Q: What is the target, and where does the binder sit?

A: It is a pesticidal crystal protein Cry22Aa Ig-like domain-containing protein from unclassified Bacteroidota, possibly just one domain of it. The site is mostly strands, with adjoining loops.

Q: The target sequence is: MKHCFNSFLGCLIVCLMISCNKTEDPSDTIQPFITMKGDNPVWIRVGEAYTEPGAHAWDVNELGDTISISNMLTIDNNVNTDIIGGYRVIYNVKDASGNEAKPVVRNVYVNIF

The starting 68-residue minibinder is: SYDYDSENEKEFLKVNRELSEVYLKLEKIGDPDAEKAKMLMKALMDNMDNPSAIKAIRLVVKKWKKKL

Backbone model:
């Protein structure tokens, strides 16, 4: 109890917890982010195929180390190249700690030209 | 202050220049991080209105500058 308490209080100060005991440490202060592969916007002539190029997702710590979390991406792609219109392909990622990136959007335009 | 967005634009332009310089140095020495730097250059364009992403990329650029 006491050492736990001391550790708690002083450690709060310490919580400074710096290296080892950080609270809301780097992962809490740096959101993951997404970059799309390929062009944005994309123009498709009606009837032509759309191949979704994909995206990369990254997490970064305060030391500048990067971690690819592209395996955790979700891509909401409802492009229908048979129907003229504008489509929004939406990319989301949540890292293992539950931190969410700002969603990124690819605009896909299907038109006669 | 002139405009809130002007601070973000200044930060974006600075990071974009420094990242580009770091990319060229990494590529010249054959560092495998050159490919990641190229990907982050595109990430910076995709996130130019996202201050959090710009800051994260700046941290990566700082790390690379220390070894160059």
């Amino acid at each position: 109890m006491k050492h736990c308490f001391n550790s708690f209080l002083g450690c709060l100060i310490v919580c400074l917890m710096i290296s080892c005991n950080k609270t809301e440490d780097p992962s809490d202060t740096i959101q993951p982010f997404i970059t799309m592969k390929g062009d944005n916007p994309v123009w498709i002539r009606v009837g032509e195929a759309y191949t979704e190029p994909g995206a990369h997702a990254w997490d970064v710590n305060e030391l500048g180390d990067t971690i690819s979390i592209s395996n955790m991406l979700t891509i909401d792609n409802n492009v229908n190249t048979d129907i003229i219109g504008g489509y929004r392909v939406i990319y989301n990622v949540k890292d293992a700690s539950g931190n969410e990136a700002k969603p990124v959007v690819r605009n896909v335009y299907v038109n006669i030209f | 202050s002139y405009d809130y967005d002007s601070e973000n634009e200044k930060e974006f332009l600075k990071v974009n220049r420094e990242l580009s310089e770091v990319y060229l140095k990494l590529e010249k020495i054959g560092d495998p991080d050159a490919e990641k730097a190229k990907m982050l250059m595109k990430a910076l364009m995709d996130n130019m209105d996202n201050p959090s992403a710009i800051k994260a990329i700046r941290l990566v650029v700082k790390k690379w500058k220390k070894k160059l």

How much is known about their interaction?

A: All structures and outcomes here are computed estimates that only experiments could confirm.

Q: In the binder, loop residue Asp49 forms a salt bridge with target Lys102, while Lys63 on helix 3 pairs with target Asp65 and touches Gly64. Where does D49Y/K63N stand against the start?

A: Behind it in predicted binding, with no reliable pose. Losing both salt bridges may be responsible, but the replacements' effects cannot be separated.

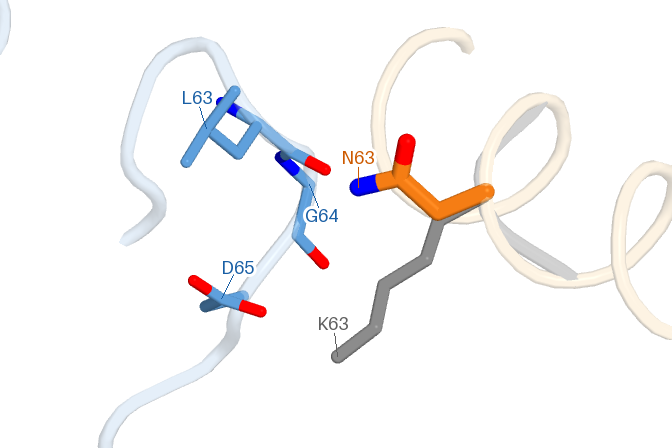
K63N is overlaid on the earlier pose near target Leu63, Gly64 and Asp65, with the old side chain gray, the new orange and target residues blue. Each close-up shows one of several predicted models, with close polar atoms joined by dashes; some don't hold up in repeat predictions, and the text doesn't count them.

Q: Binder Ile57, on helix 3, rests against target Phe33. Give me a call on I57V: keep, cut or indifferent?

A: Cut; predicted binding worsens. The candidate's placement is uncertain, but valine, one carbon smaller, may fall short of the ring.

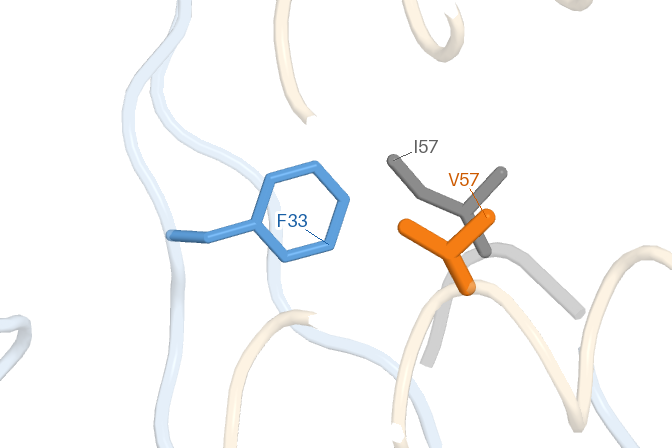
I57V is shown beside target Phe33.

Q: Binder Lys36, on helix 2, touches target Trp58 and Thr66 and hydrogen-bonds to the latter. Should I worry about K36E?

A: No, binding is predicted to improve, making this the running best. Glutamate keeps both interactions with Thr66 but leaves Trp58, which does not explain the gain.

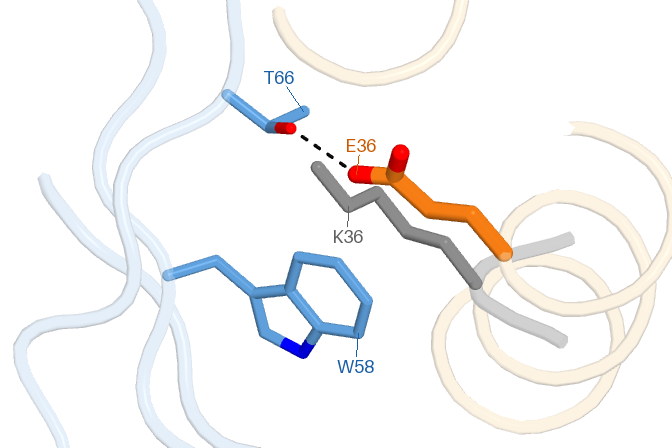
K36E is shown with target Trp58 and Thr66.

Q: Binder Leu40, on helix 2, lies against target Phe33 and Trp58. Where does L40Y stand?

A: Far behind the running best in the predictions, without a dependable pose. Tyrosine's bulk or its hydroxyl may suit this hydrophobic patch poorly.

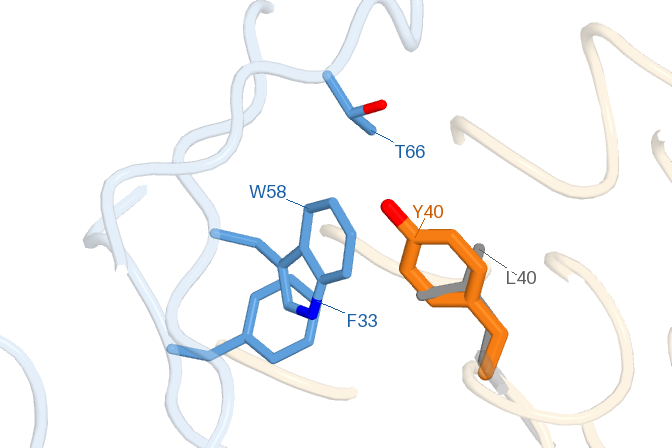
L40Y is shown with target Phe33, Trp58 and Thr66.

Q: What is your call on K63R, at the binder lysine that meets target Gly64 and Asp65?

A: Cut; modelled binding weakens, and no clear pose emerges. Arginine keeps the positive charge, so shape may matter here too.

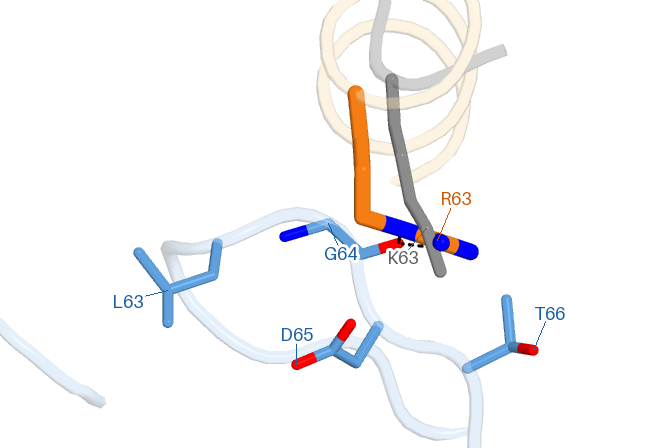
K63R is shown near target Leu63, Gly64, Asp65 and Thr66.

Q: Binder Lys55, on helix 3, has no steady target contact. Could K55Y wreck binding?

A: Predicted binding is about the same, so the running best stays. The pose shifts, but tyrosine also finds no lasting contact, which may explain the indifference.

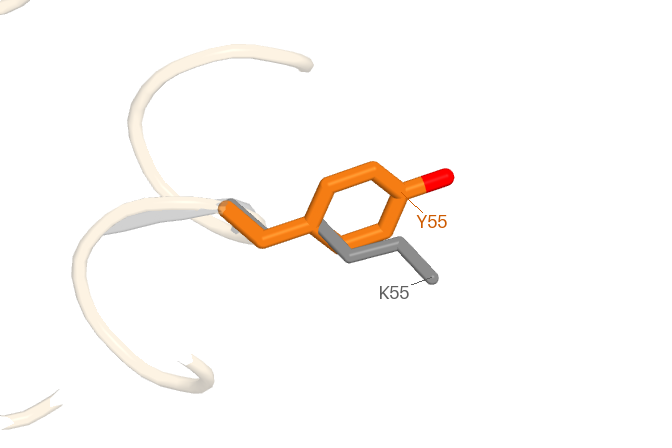
K55Y is shown with the old binder overlaid on the new pose.

Q: K55R/I57N changes that same binder lysine and the isoleucine touching target Phe33. How does it compare?

A: It is predicted to fall far behind, with its placement unresolved. Polar asparagine would suit the ring poorly, consistent with I57V, though arginine could contribute.

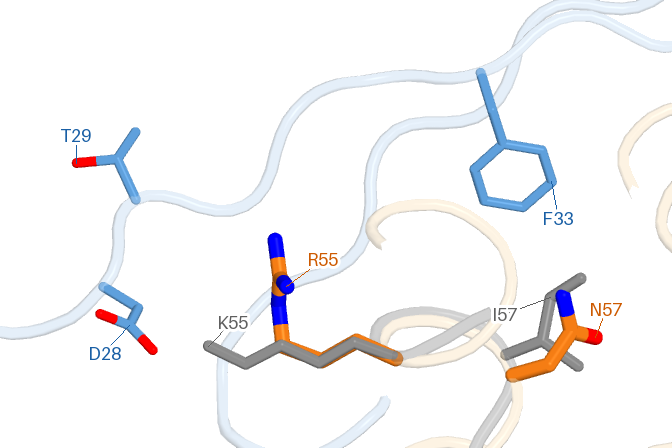
K55R/I57N is overlaid on the earlier pose near target Asp28, Thr29 and Phe33.

Q: Binder Lys42, on helix 2, hydrogen-bonds to the backbone of target Met36. Keep or cut K42A?

A: Cut; computed binding worsens. There is no trustworthy pose, but alanine's inability to make that side-chain bond is a likely cause.

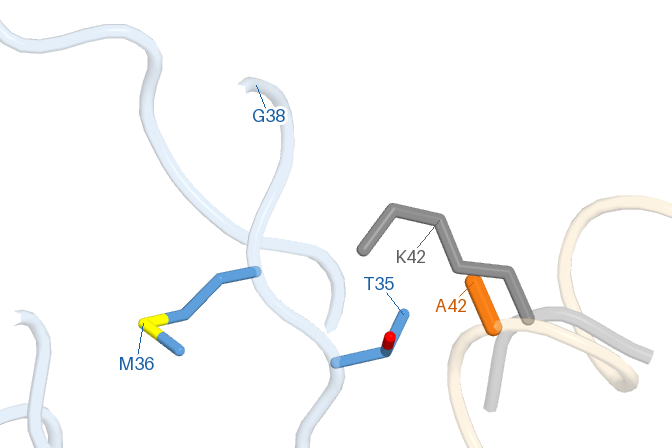
K42A is shown with target Thr35, Met36 and Gly38.

Q: Binder Glu36 contacts target Thr66, and binder Leu40 contacts target Phe33 and Trp58. Should E36K/L40F worry me?

A: No, predicted binding improves, and this becomes the running best. Lys36 regains target Trp58 and bonds to Thr66, while Phe40 spans target Phe33, Trp58 and Thr66. The backbones of binder Ala43 and Asp49 gain hydrogen bonds to target Thr35 and Lys102, respectively.

This candidate differs from the start only by L40F, so phenylalanine accounts for the gain over the start. A ring apparently fits, suggesting that tyrosine's problem is its hydroxyl, although that candidate also carries Glu36.

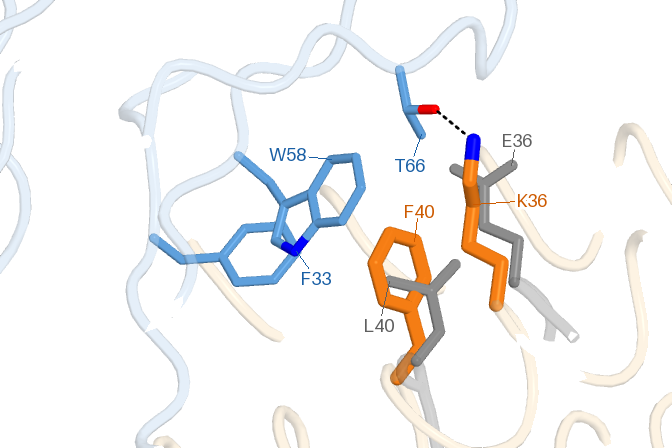
E36K/L40F is shown with target Phe33, Trp58 and Thr66.

Q: Binder Lys42 now bonds to the backbones of target Met36 and Gly38. Where does K42Y land?

A: Far behind in predicted binding, with no settled pose. Together with K42A, this suggests that the target backbone favors lysine's flexible reach and amino group.

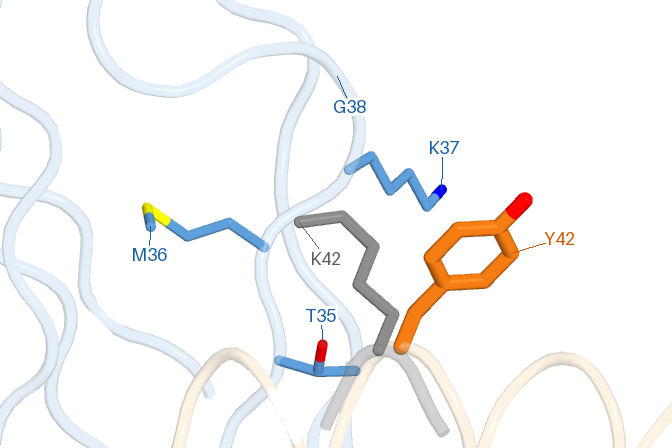
K42Y is shown with target Thr35, Met36, Lys37 and Gly38.

Q: The binder's loop residue Asn50 touches target Lys102, and its Ser52, on helix 3, touches and hydrogen-bonds to target Gln31. Your call on N50D/S52G?

A: Cut; predicted binding drops sharply, and the pose is uncertain. Glycine removes a hydroxyl and may loosen the helix, but either replacement could be responsible.

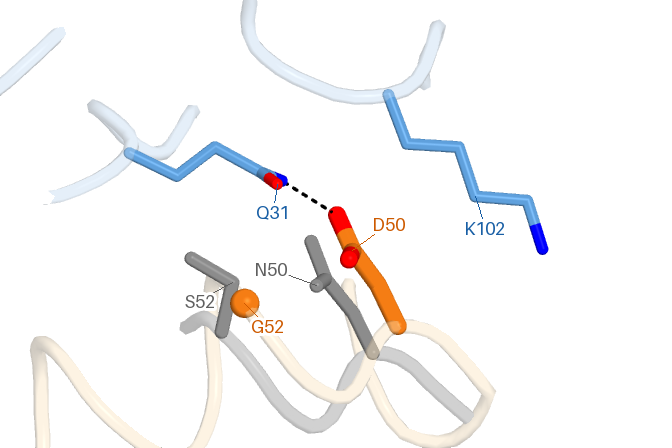
N50D/S52G is shown with target Gln31 and Lys102.

Q: Should I worry about N50D alone, at that contact with target Lys102?

A: Yes, binding is predicted to worsen greatly. Aspartate still touches Lys102, but binder Asp49 loses its backbone hydrogen bond to that lysine. Adjacent negative charges may distort the loop, despite the positive partner nearby.

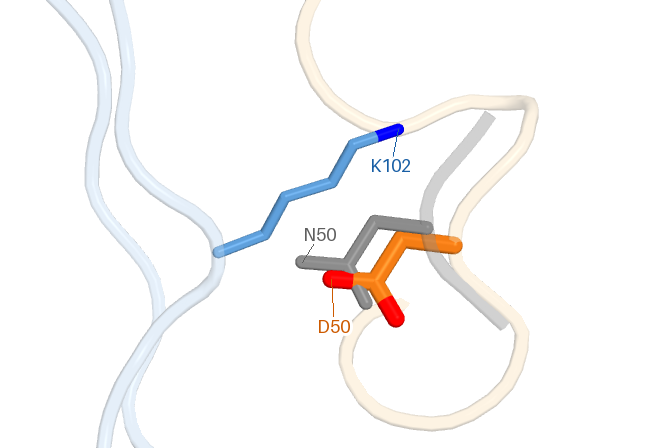
N50D is shown beside target Lys102.

Q: Binder Ala37, on helix 2, has no lasting target contact, while binder Ser52 bonds to target Gln31. Where does A37V/S52G stand?

A: Far behind in the predictions, with no convincing pose. Suspicion falls on glycine again, though valine is also a poorer helix former than alanine.

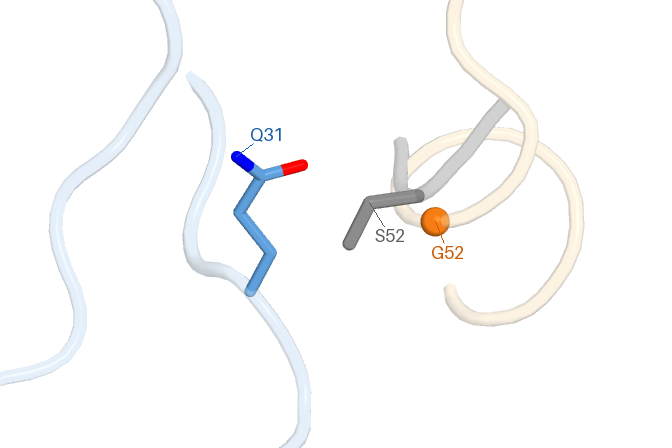
S52G is shown beside target Gln31.

Q: Binder Leu13 and Arg17, on helix 1, make no steady contact with the target. Keep or cut L13I/R17E?

A: Keep; modelled binding improves, giving a new running best. Neither new residue engages the target consistently, so contacts do not explain the gain.

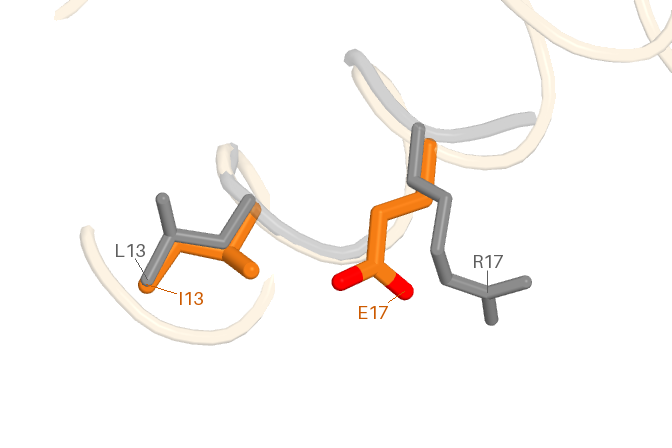
L13I/R17E is shown with no target residue close enough to draw.

Q: Binder Val61, on helix 3, also lacks a regular target partner. Might V61L hurt?

A: No, it is expected to enhance binding and is carried forward. Leucine makes no steady target contact either, and binder Ser52 loses a hydrogen bond to target Gln31, though it bonds to that residue's backbone. Better packing within the binder is one possible explanation.

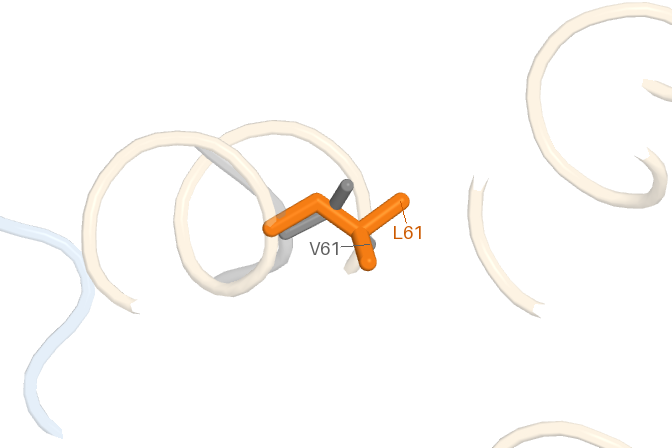
V61L is shown with no target residue close enough to draw.

Q: Binder Phe40 covers target Phe33, Trp58 and Thr66, and binder Ser52 holds target Gln31. How does F40L/S52G compare?

A: It is far behind in predicted binding and cannot be placed reliably. Losing the ring and losing the serine may both contribute.

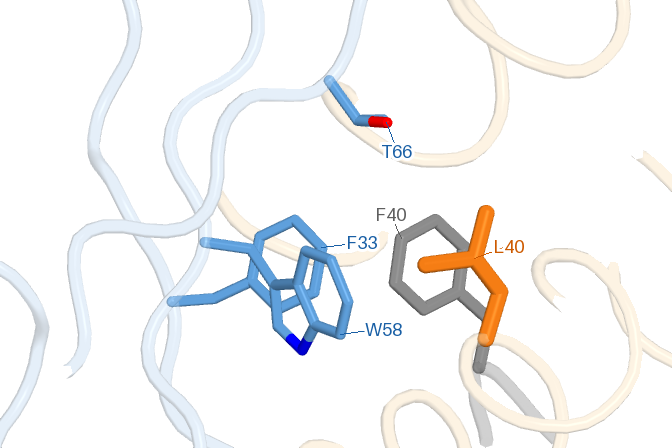
F40L is shown with target Phe33, Trp58 and Thr66.

Q: Which design is best overall?

A: The one carrying L13I/R17E/L40F/V61L, predicted to bind far better than the start, with a confidently modelled interface. Its sequence is: SYDYDSENEKEFIKVNEELSEVYLKLEKIGDPDAEKAKMFMKALMDNMDNPSAIKAIRLVLKKWKKKL

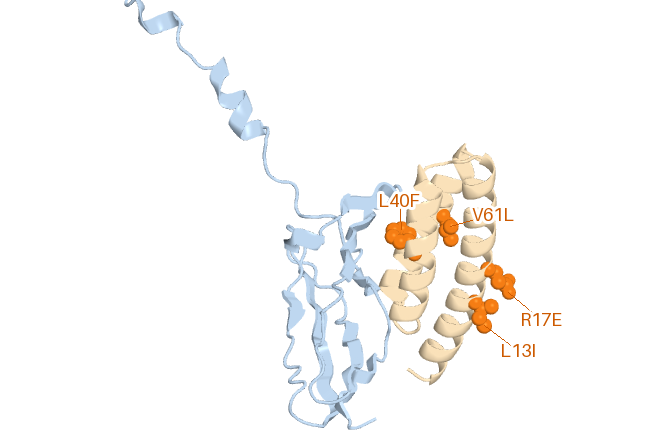
The final complex shows the target in pale blue, the binder in pale orange and the side chains changed from the start as orange spheres.

Q: What does this target want from a binder?

A: The predictions favor a hydrophobic center over target Phe33 and Trp58. Binder Phe40 spans both rings, binder Ala43, Ala53, Ala56 and Ile57 gather around the first, and binder Lys36 and Met39 meet the second. Position 36 also accepts glutamate, at least alongside Leu40.

Around that center, they favor specific polar partners. Binder Lys42, Asp46 and Asn47 hydrogen-bond along the target strand from Ile34 to Met36. Binder Asp49 and a neutral Asn50 meet target Lys102, binder Ser52 meets target Gln31, and binder Lys63 pairs with target Asp65. Positions away from the interface can help too.

On the binder, the predictions disfavor tyrosine at 40, a smaller side chain at 57, alanine or tyrosine at 42, aspartate at 50 and even arginine at 63. Glycine at 52 also looks worth avoiding, though it appears only alongside other replacements.